Biochemist: The target is the bacterial sulfur carrier protein ThiS: MKIRVNGEERETAEGTTVAGLLEELAVKARGIAVDLNGEVVPRSAHRTTVLREGDAVEIVRMVGGG

The starting antibody Fv, numbered sequentially along each chain, is: VH: QVQLQQWGAGLLKPSETLSLTCAVYGGSLRNQYWSWIRQPPGKGLEWIGEIRHDGSTNYNPSLKSRVTMSVDTSKNQFSLKVSSVTAADTAVYFCARFHFTYEQNEVWGKGTTVTVSS VL: QSVLTQPPSASGTPGQRVSISCSGSSSNIGDYNVWWYQQLPGTAPKLLIFNDNRRPSGVPDRFSGSKSGTSASLAISGLRSEDEADYYCAAYDDSLKMYVFGTGTKVTVL

Co-folded model of the target and the binder:
Amino acid sequence: MKIRVNGEERETAEGTTVAGLLEELAVKARGIAVDLNGEVVPRSAHRTTVLREGDAVEIVRMVGGG
Amino acid sequence: QVQLQQWGAGLLKPSETLSLTCAVYGGSLRNQYWSWIRQPPGKGLEWIGEIRHDGSTNYNPSLKSRVTMSVDTSKNQFSLKVSSVTAADTAVYFCARFHFTYEQNEVWGKGTTVTVSS
Amino acid sequence: QSVLTQPPSASGTPGQRVSISCSGSSSNIGDYNVWWYQQLPGTAPKLLIFNDNRRPSGVPDRFSGSKSGTSASLAISGLRSEDEADYYCAAYDDSLKMYVFGTGTKVTVL
Repeated sequence: MKIRVNGEERETAEGTTVAGLLEELAVKARGIAVDLNGEVVPRSAHRTTVLREGDAVEIVRMVGGG
Repeated sequence: QVQLQQWGAGLLKPSETLSLTCAVYGGSLRNQYWSWIRQPPGKGLEWIGEIRHDGSTNYNPSLKSRVTMSVDTSKNQFSLKVSSVTAADTAVYFCARFHFTYEQNEVWGKGTTVTVSS
Repeated sequence: QSVLTQPPSASGTPGQRVSISCSGSSSNIGDYNVWWYQQLPGTAPKLLIFNDNRRPSGVPDRFSGSKSGTSASLAISGLRSEDEADYYCAAYDDSLKMYVFGTGTKVTVL
């Protein structure tokens, strides 16, 4: 299935979760936030939030005490 | 696919303001981190700071008092200003899409040589 | 003092293995991924290794990265003349709230 990550198209397996995507990208969850279709996905929901065709994911760095 | 083209004045006198611009081709400013990195002659790389399309910034603390970054979304450009330059600001300046989270986000400009006369 | 320390130089003959160390701390390499850049003379840096040990598309598998504790290493096996360049590690540093580059290593092919 096709998704967008930080505005760029990427293919990933059907049923991939937010946590699974971060693992594919080798991204540590520490110091980042995930936005899915304009809404923040809390860290506690990363393993249970399933991505779908055409989803827009933004990985945002949380720096400066943010 | 994404390419960066940068320009600005290459020769400055002490106390002047350095001003550089970077244009983004083949992509949008949105959802990205846009950085400036410099390299003095014969020396290593120094991260100056980053800006997002909404104008939010994060600057190198040692340079923060002299650095201002901005975006022009209508032109798909971002810019760097460094005030009160000295010879220590002589360097090659690179603009980059520089995320540090995954490979797909990184693109570098070709660099602009800036010389501050003594 | 530099946050990420590298040896200033390394050398080898064609076909040899060269390793470059990057020494950091718990505020950077200890908690954050390491990136490696190759810089040929007169050019912008090129991403060589991301997220400690991953290679971008188009980077040969003779380049490899590793990390242990607060130190990282880049290895170049099967050294070639075109590998003569400067190499930089990089990481986020949480105490400084900024991205930092290593001191750089010049690799010479003899």

Structural biologist: Every structure and outcome here is a prediction, not a measurement.

Biochemist: Does light Arg54 to Ile improve binding?

Structural biologist: No, predicted binding is neither better nor worse. Neither version of this CDR-L2 position gives a reliable placement on ThiS, so there are no contacts to compare. The start remains the working design.

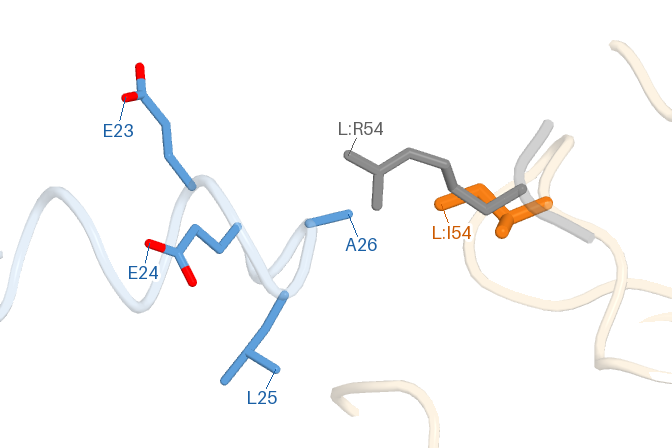
Light Arg54 to Ile near target Glu24 and Leu25, with the old side chain gray, the new one orange and target residues blue. Dashes in these pictures mark polar contacts in a single prediction; the discussion ignores those that don't recur across predictions.

Biochemist: Briefly, what do heavy Leu29 to Met and light Lys97 to Arg do to binding?

Structural biologist: Essentially nothing, as modelled. In CDR-L3, Arg97 rests against target Gly65 and hydrogen-bonds to its backbone, while Met29 in CDR-H1 finds no lasting partner. Neither is kept.

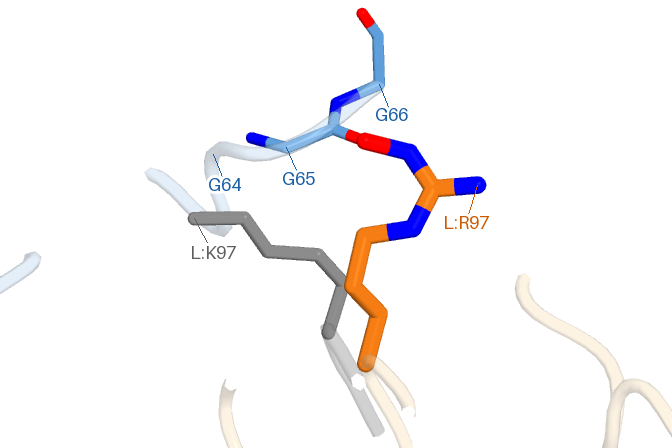
Light Lys97 to Arg beside target Gly64, Gly65 and Gly66.

Biochemist: True or false: heavy Asn105 to His with light Asn33 to Trp would favor binding.

Structural biologist: False; the pair is predicted to disfavor it. With or without these CDR-H3 and CDR-L1 substitutions, the antibody's position is uncertain, so contacts cannot explain the decline.

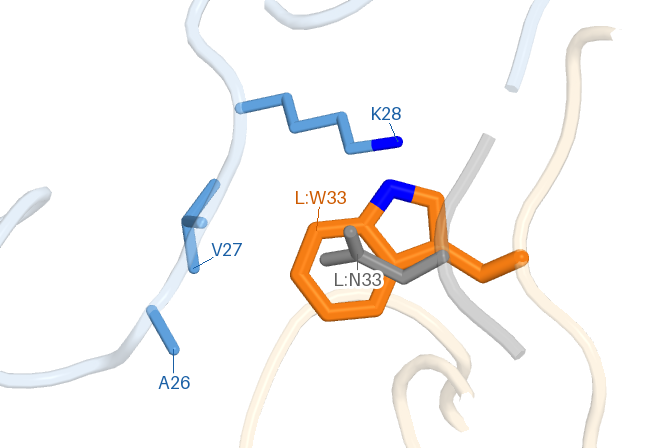
Light Asn33 to Trp beside target Ala26, Val27 and Lys28.

Biochemist: How would you describe the impact of heavy Tyr33 to Phe with light Phe50 to Tyr?

Structural biologist: Negative, by prediction. CDR-H1 loses a hydroxyl and the light framework gains one, but no dependable complex shows which matters.

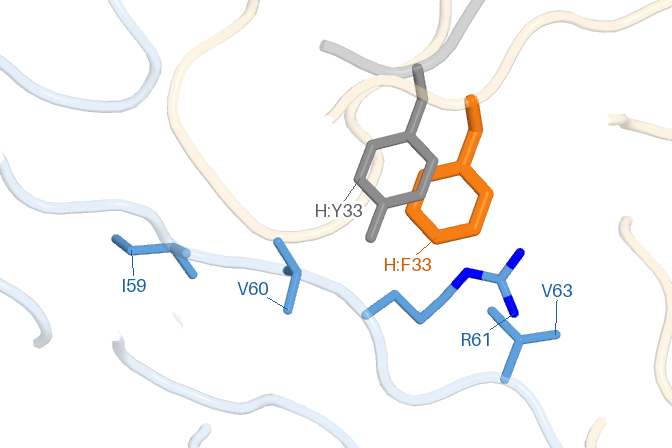
Heavy Tyr33 to Phe near target Val60, Arg61 and Val63.

Biochemist: Is light Asn33 to Tyr with light Arg54 to Met an improvement?

Structural biologist: No, a predicted regression, again without a settled binding mode. Both designs with an aromatic at light 33 fare worse, though each carries another substitution. We stay with the start.

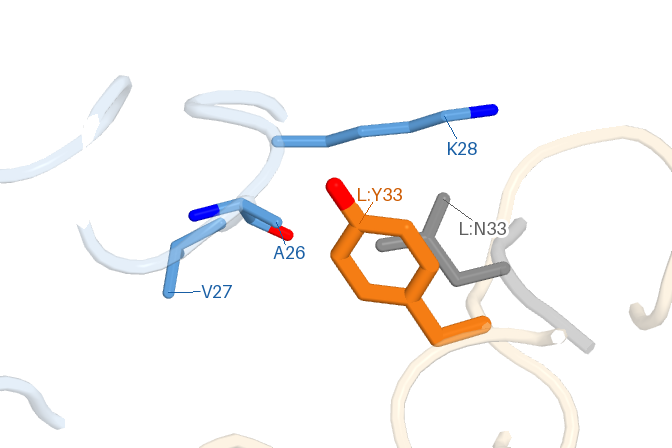
Light Asn33 to Tyr beside target Ala26, Val27 and Lys28.

Biochemist: In brief, heavy Asn31 to Tyr with heavy Tyr102 to His?

Structural biologist: They greatly improve predicted binding, and this becomes the working design. The antibody now has a defined position, with Tyr31 in CDR-H1 lying against target Asn6, Gly7 and Glu58. His102 in CDR-H3 makes no persistent contact. A broad ring plausibly suits the surface around a glycine, but removing heavy Tyr102 could also help.

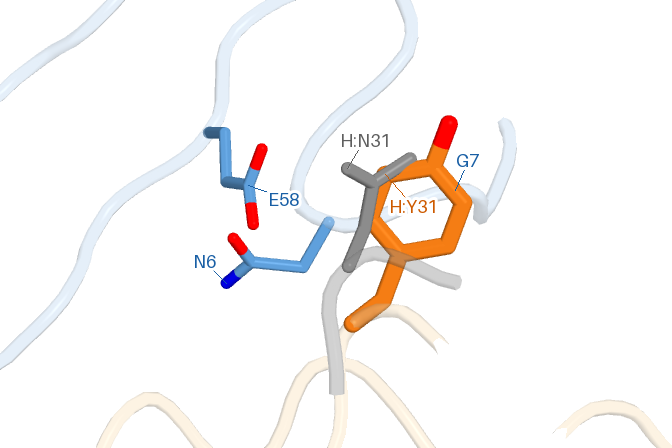
Heavy Asn31 to Tyr with target Asn6, Gly7 and Glu58.

Biochemist: True or false: heavy Arg52 to Lys with heavy Glu103 to Gly would favor binding over that design.

Structural biologist: False; computed binding is far worse, and the placement becomes uncertain. Arg52 in CDR-H2 otherwise forms a salt bridge with target Glu58, and Glu103 in CDR-H3 forms one with target Arg10. Lysine keeps the charge but has different reach and geometry, while glycine removes the acid altogether. Either could be responsible.

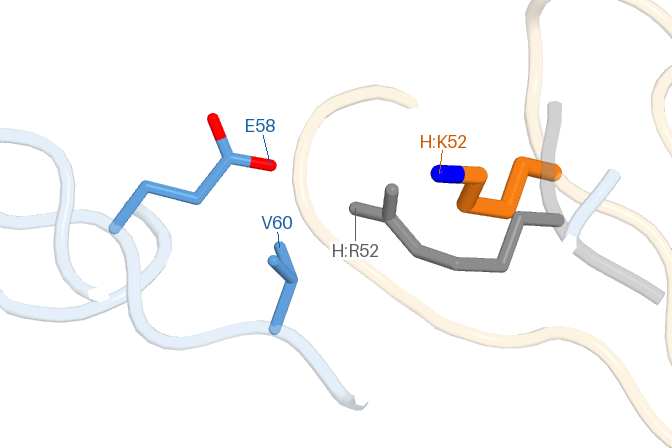
Heavy Arg52 to Lys near target Glu58 and Val60.

Biochemist: What is the impact of heavy Arg52 to Phe with light Tyr32 to Phe?

Structural biologist: Strongly negative in the prediction, with no reliable placement left. Light Tyr32 in CDR-L1 only grazes target Lys28 and Arg61, so losing the salt bridge to target Glu58 seems the likelier cause, though it is not isolated.

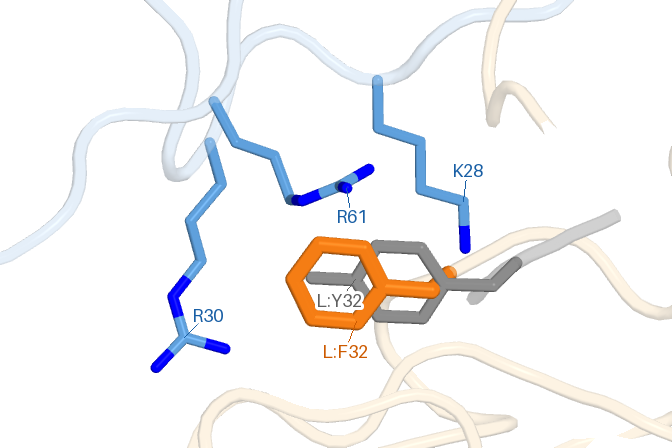
Light Tyr32 to Phe near target Lys28, Arg30 and Arg61.

Biochemist: Does light Tyr92 to Trp represent an improvement?

Structural biologist: Yes, a predicted improvement, and it carries forward. Tyrosine at this CDR-L3 position leans on target Arg61; tryptophan keeps that contact and also reaches target Val63. The larger ring probably covers more nonpolar surface.

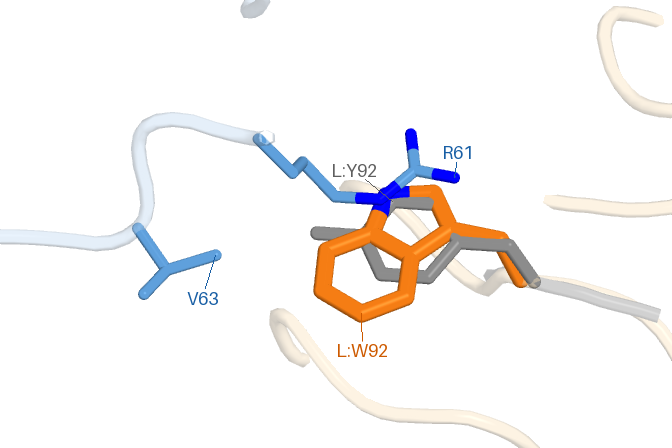
Light Tyr92 to Trp with target Arg61 and Val63.

Biochemist: Briefly, light Tyr32 to Gln with light Asp94 to Phe?

Structural biologist: They improve modelled binding, and both join the working design. Light Phe94 sits against target Arg30, whereas aspartate has no stable contact. Light Gln32 only skims target Lys28, Arg30 and Arg61, giving up tyrosine's packing on Lys28. Light Asp31 switches from target Lys28 to Arg30, and light Asn33 now meets Lys28. A ring against arginine may drive the gain, although the substitutions come together. There are possible costs too: heavy Thr101 leaves target Leu25, and light Lys67 approaches the similarly charged target Lys28.

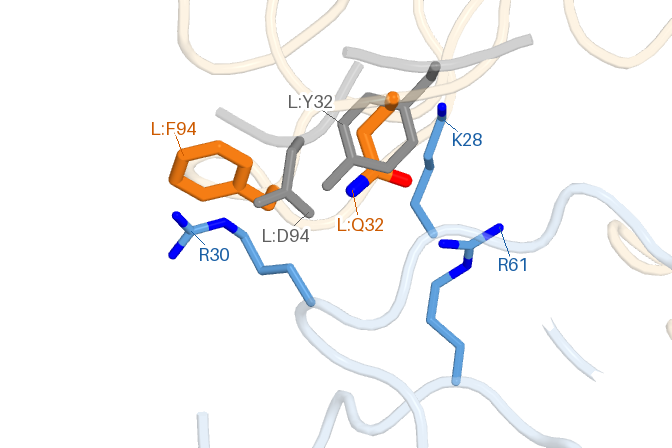
Light Tyr32 to Gln and Asp94 to Phe with target Lys28, Arg30 and Arg61.

Biochemist: True or false: heavy Asp54 to Arg with light Lys97 to Asn would favor binding.

Structural biologist: False; expected binding is about the same, so neither stays. Heavy 54 in CDR-H2 engages nothing consistently with either charge, and light 97 touches target Val63 either way.

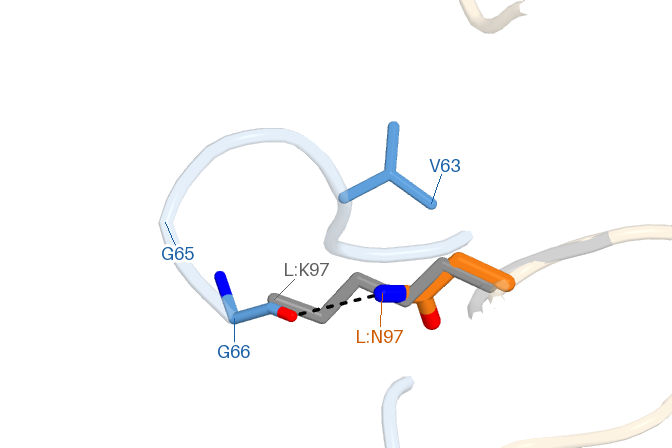
Light Lys97 to Asn near target Val63, Gly65 and Gly66.

Biochemist: How would you describe heavy Phe100 to Leu with heavy Thr101 to Val?

Structural biologist: Negative for predicted binding. Phe100 in CDR-H3 spans target Val27, Ile32, Ile59, Val60 and Arg61, while leucine misses Val27 and Ile32. Heavy Val101 still packs but lacks threonine's hydrogen bond to target Asn6, and heavy His99 loses its bonds to Asn6 and the target Ile59 backbone. New salt bridges, heavy Arg30 to target Glu58 and heavy Glu50 to target Arg61, apparently fail to compensate.

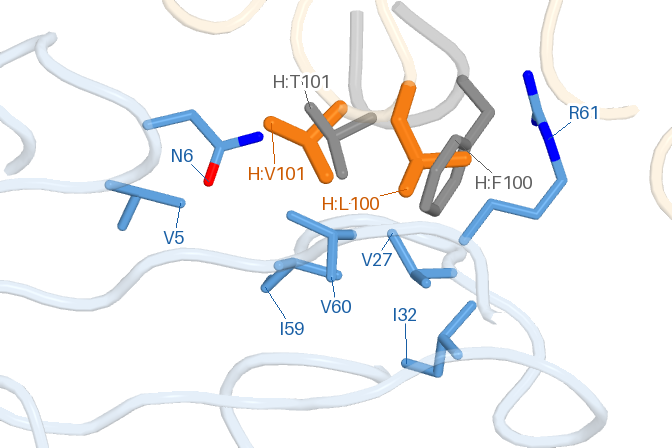
Heavy Phe100 to Leu and Thr101 to Val among target Asn6, Val27, Ile32 and Ile59.

Biochemist: Is heavy Gln32 to Leu with heavy Asp54 to Arg an improvement?

Structural biologist: No, a large predicted regression. Leu32 in CDR-H1 presses on target Asn6, which glutamine merely brushes. Contacts grow around target Val60 and Arg61, but heavy Tyr31 leaves target Glu58, and heavy Glu103 leaves target Val5 and Glu8. Heavy Arg54 again has no partner and appears tolerated in the earlier pairing, so I suspect leucine shifts the interface.

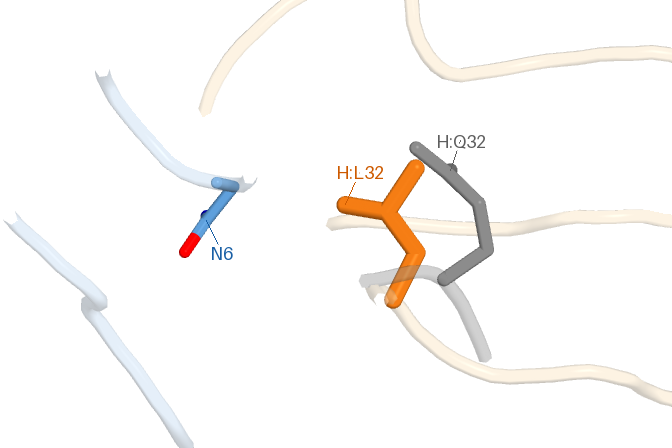
Heavy Gln32 to Leu beside target Asn6.

Biochemist: In short, heavy Phe98 to Asp with heavy Phe100 to Leu?

Structural biologist: They impair computed binding. Asp98 gives a previously unengaged CDR-H3 position a salt bridge to target Arg61. However, heavy Leu100 retains only target Ile59 and Arg61, and heavy His99 again loses target Asn6. Both Leu100 designs suggest that added charge pairs cannot replace the lost packing and hydrogen bonding.

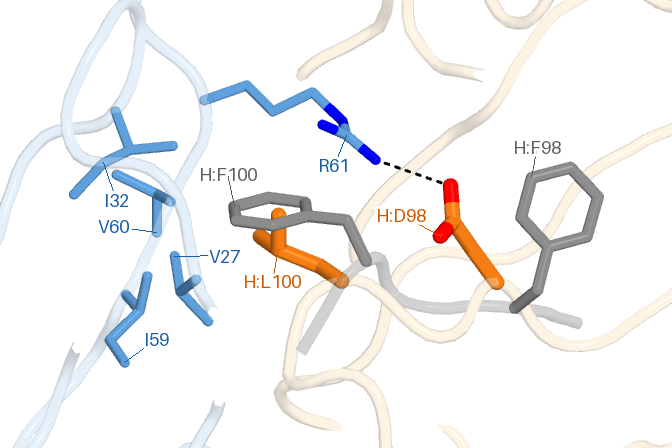
Heavy Phe98 to Asp and Phe100 to Leu near target Val27, Ile32, Ile59 and Arg61.

Biochemist: True or false: light Gln32 to Glu with light Arg54 to Lys would favor binding.

Structural biologist: False; predicted binding hardly changes. Like glutamine, light Glu32 only grazes the nearby basic target residues. Light Lys54 loses arginine's hydrogen bond to the target Glu24 backbone, and some CDR-L1 packing disappears. Separating light Lys67 from target Lys28 may offset that. The working design stands.

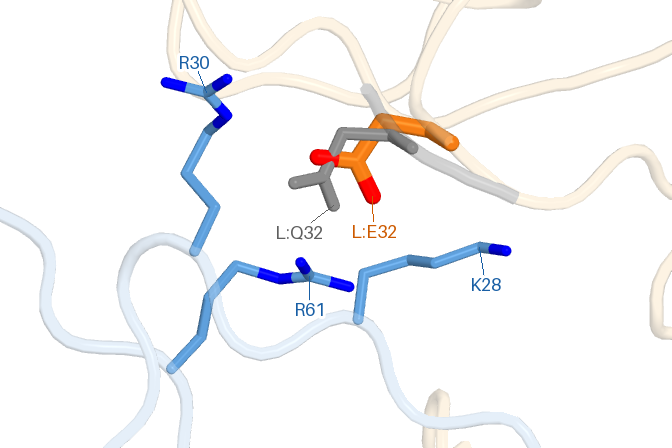
Light Gln32 to Glu near target Lys28, Arg30 and Arg61.

Biochemist: What impact does heavy Arg52 to Tyr with heavy Gln104 to Pro have?

Structural biologist: A negative one, as modelled. Heavy Tyr52 hydrogen-bonds to target Glu58 and lies against it and Val60, but cannot form the salt bridge. Pro104 in CDR-H3 gives up glutamine's hydrogen bond and packing with target Glu8, and heavy His99 and Thr101 also lose hydrogen bonding. Either substitution could contribute.

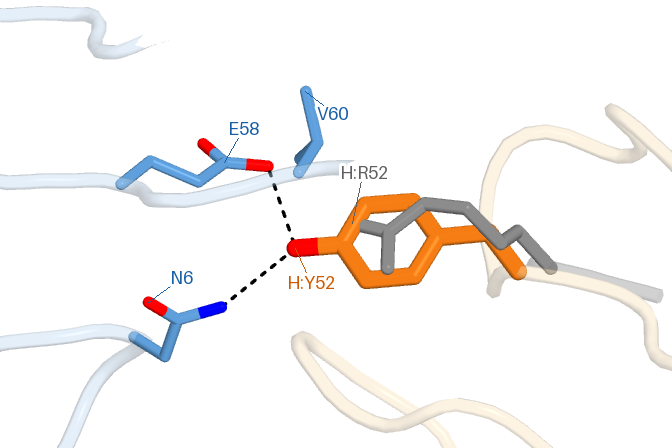
Heavy Arg52 to Tyr near target Asn6, Glu58 and Val60.

Biochemist: Which design is best overall?

Structural biologist: The one combining heavy Asn31 to Tyr and Tyr102 to His with light Tyr32 to Gln, Tyr92 to Trp and Asp94 to Phe: VH: QVQLQQWGAGLLKPSETLSLTCAVYGGSLRYQYWSWIRQPPGKGLEWIGEIRHDGSTNYNPSLKSRVTMSVDTSKNQFSLKVSSVTAADTAVYFCARFHFTHEQNEVWGKGTTVTVSS VL: QSVLTQPPSASGTPGQRVSISCSGSSSNIGDQNVWWYQQLPGTAPKLLIFNDNRRPSGVPDRFSGSKSGTSASLAISGLRSEDEADYYCAAWDFSLKMYVFGTGTKVTVL

Its predicted binding is far better than the start's, with moderate confidence in the interface.

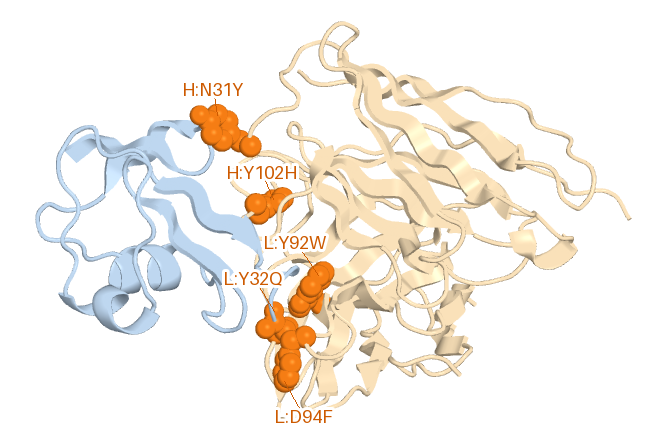
The whole final complex, with ThiS pale blue, the antibody pale orange and side chains that differ from the start as orange spheres.

Biochemist: What does this target want from a binder?

Structural biologist: The predictions favor aromatic packing: heavy Phe100 on the target's hydrophobic Val27, Ile32 and Ile59 patch, heavy Tyr31 by target Asn6 and Gly7, light Trp92 across target Arg61 and Val63, and light Phe94 against target Arg30. Only Trp92's benefit is isolated.

Around those rings they favor complementary charges, heavy Arg52 for target Glu58 and heavy Glu103 for target Arg10. They also favor hydrogen bonders, heavy His99 and Thr101 for target Asn6 and heavy Gln104 for target Glu8. On the evidence of paired substitutions, they discourage shrinking heavy Phe100, replacing heavy Arg52, putting leucine at heavy 32, or stripping those polar side chains from CDR-H3.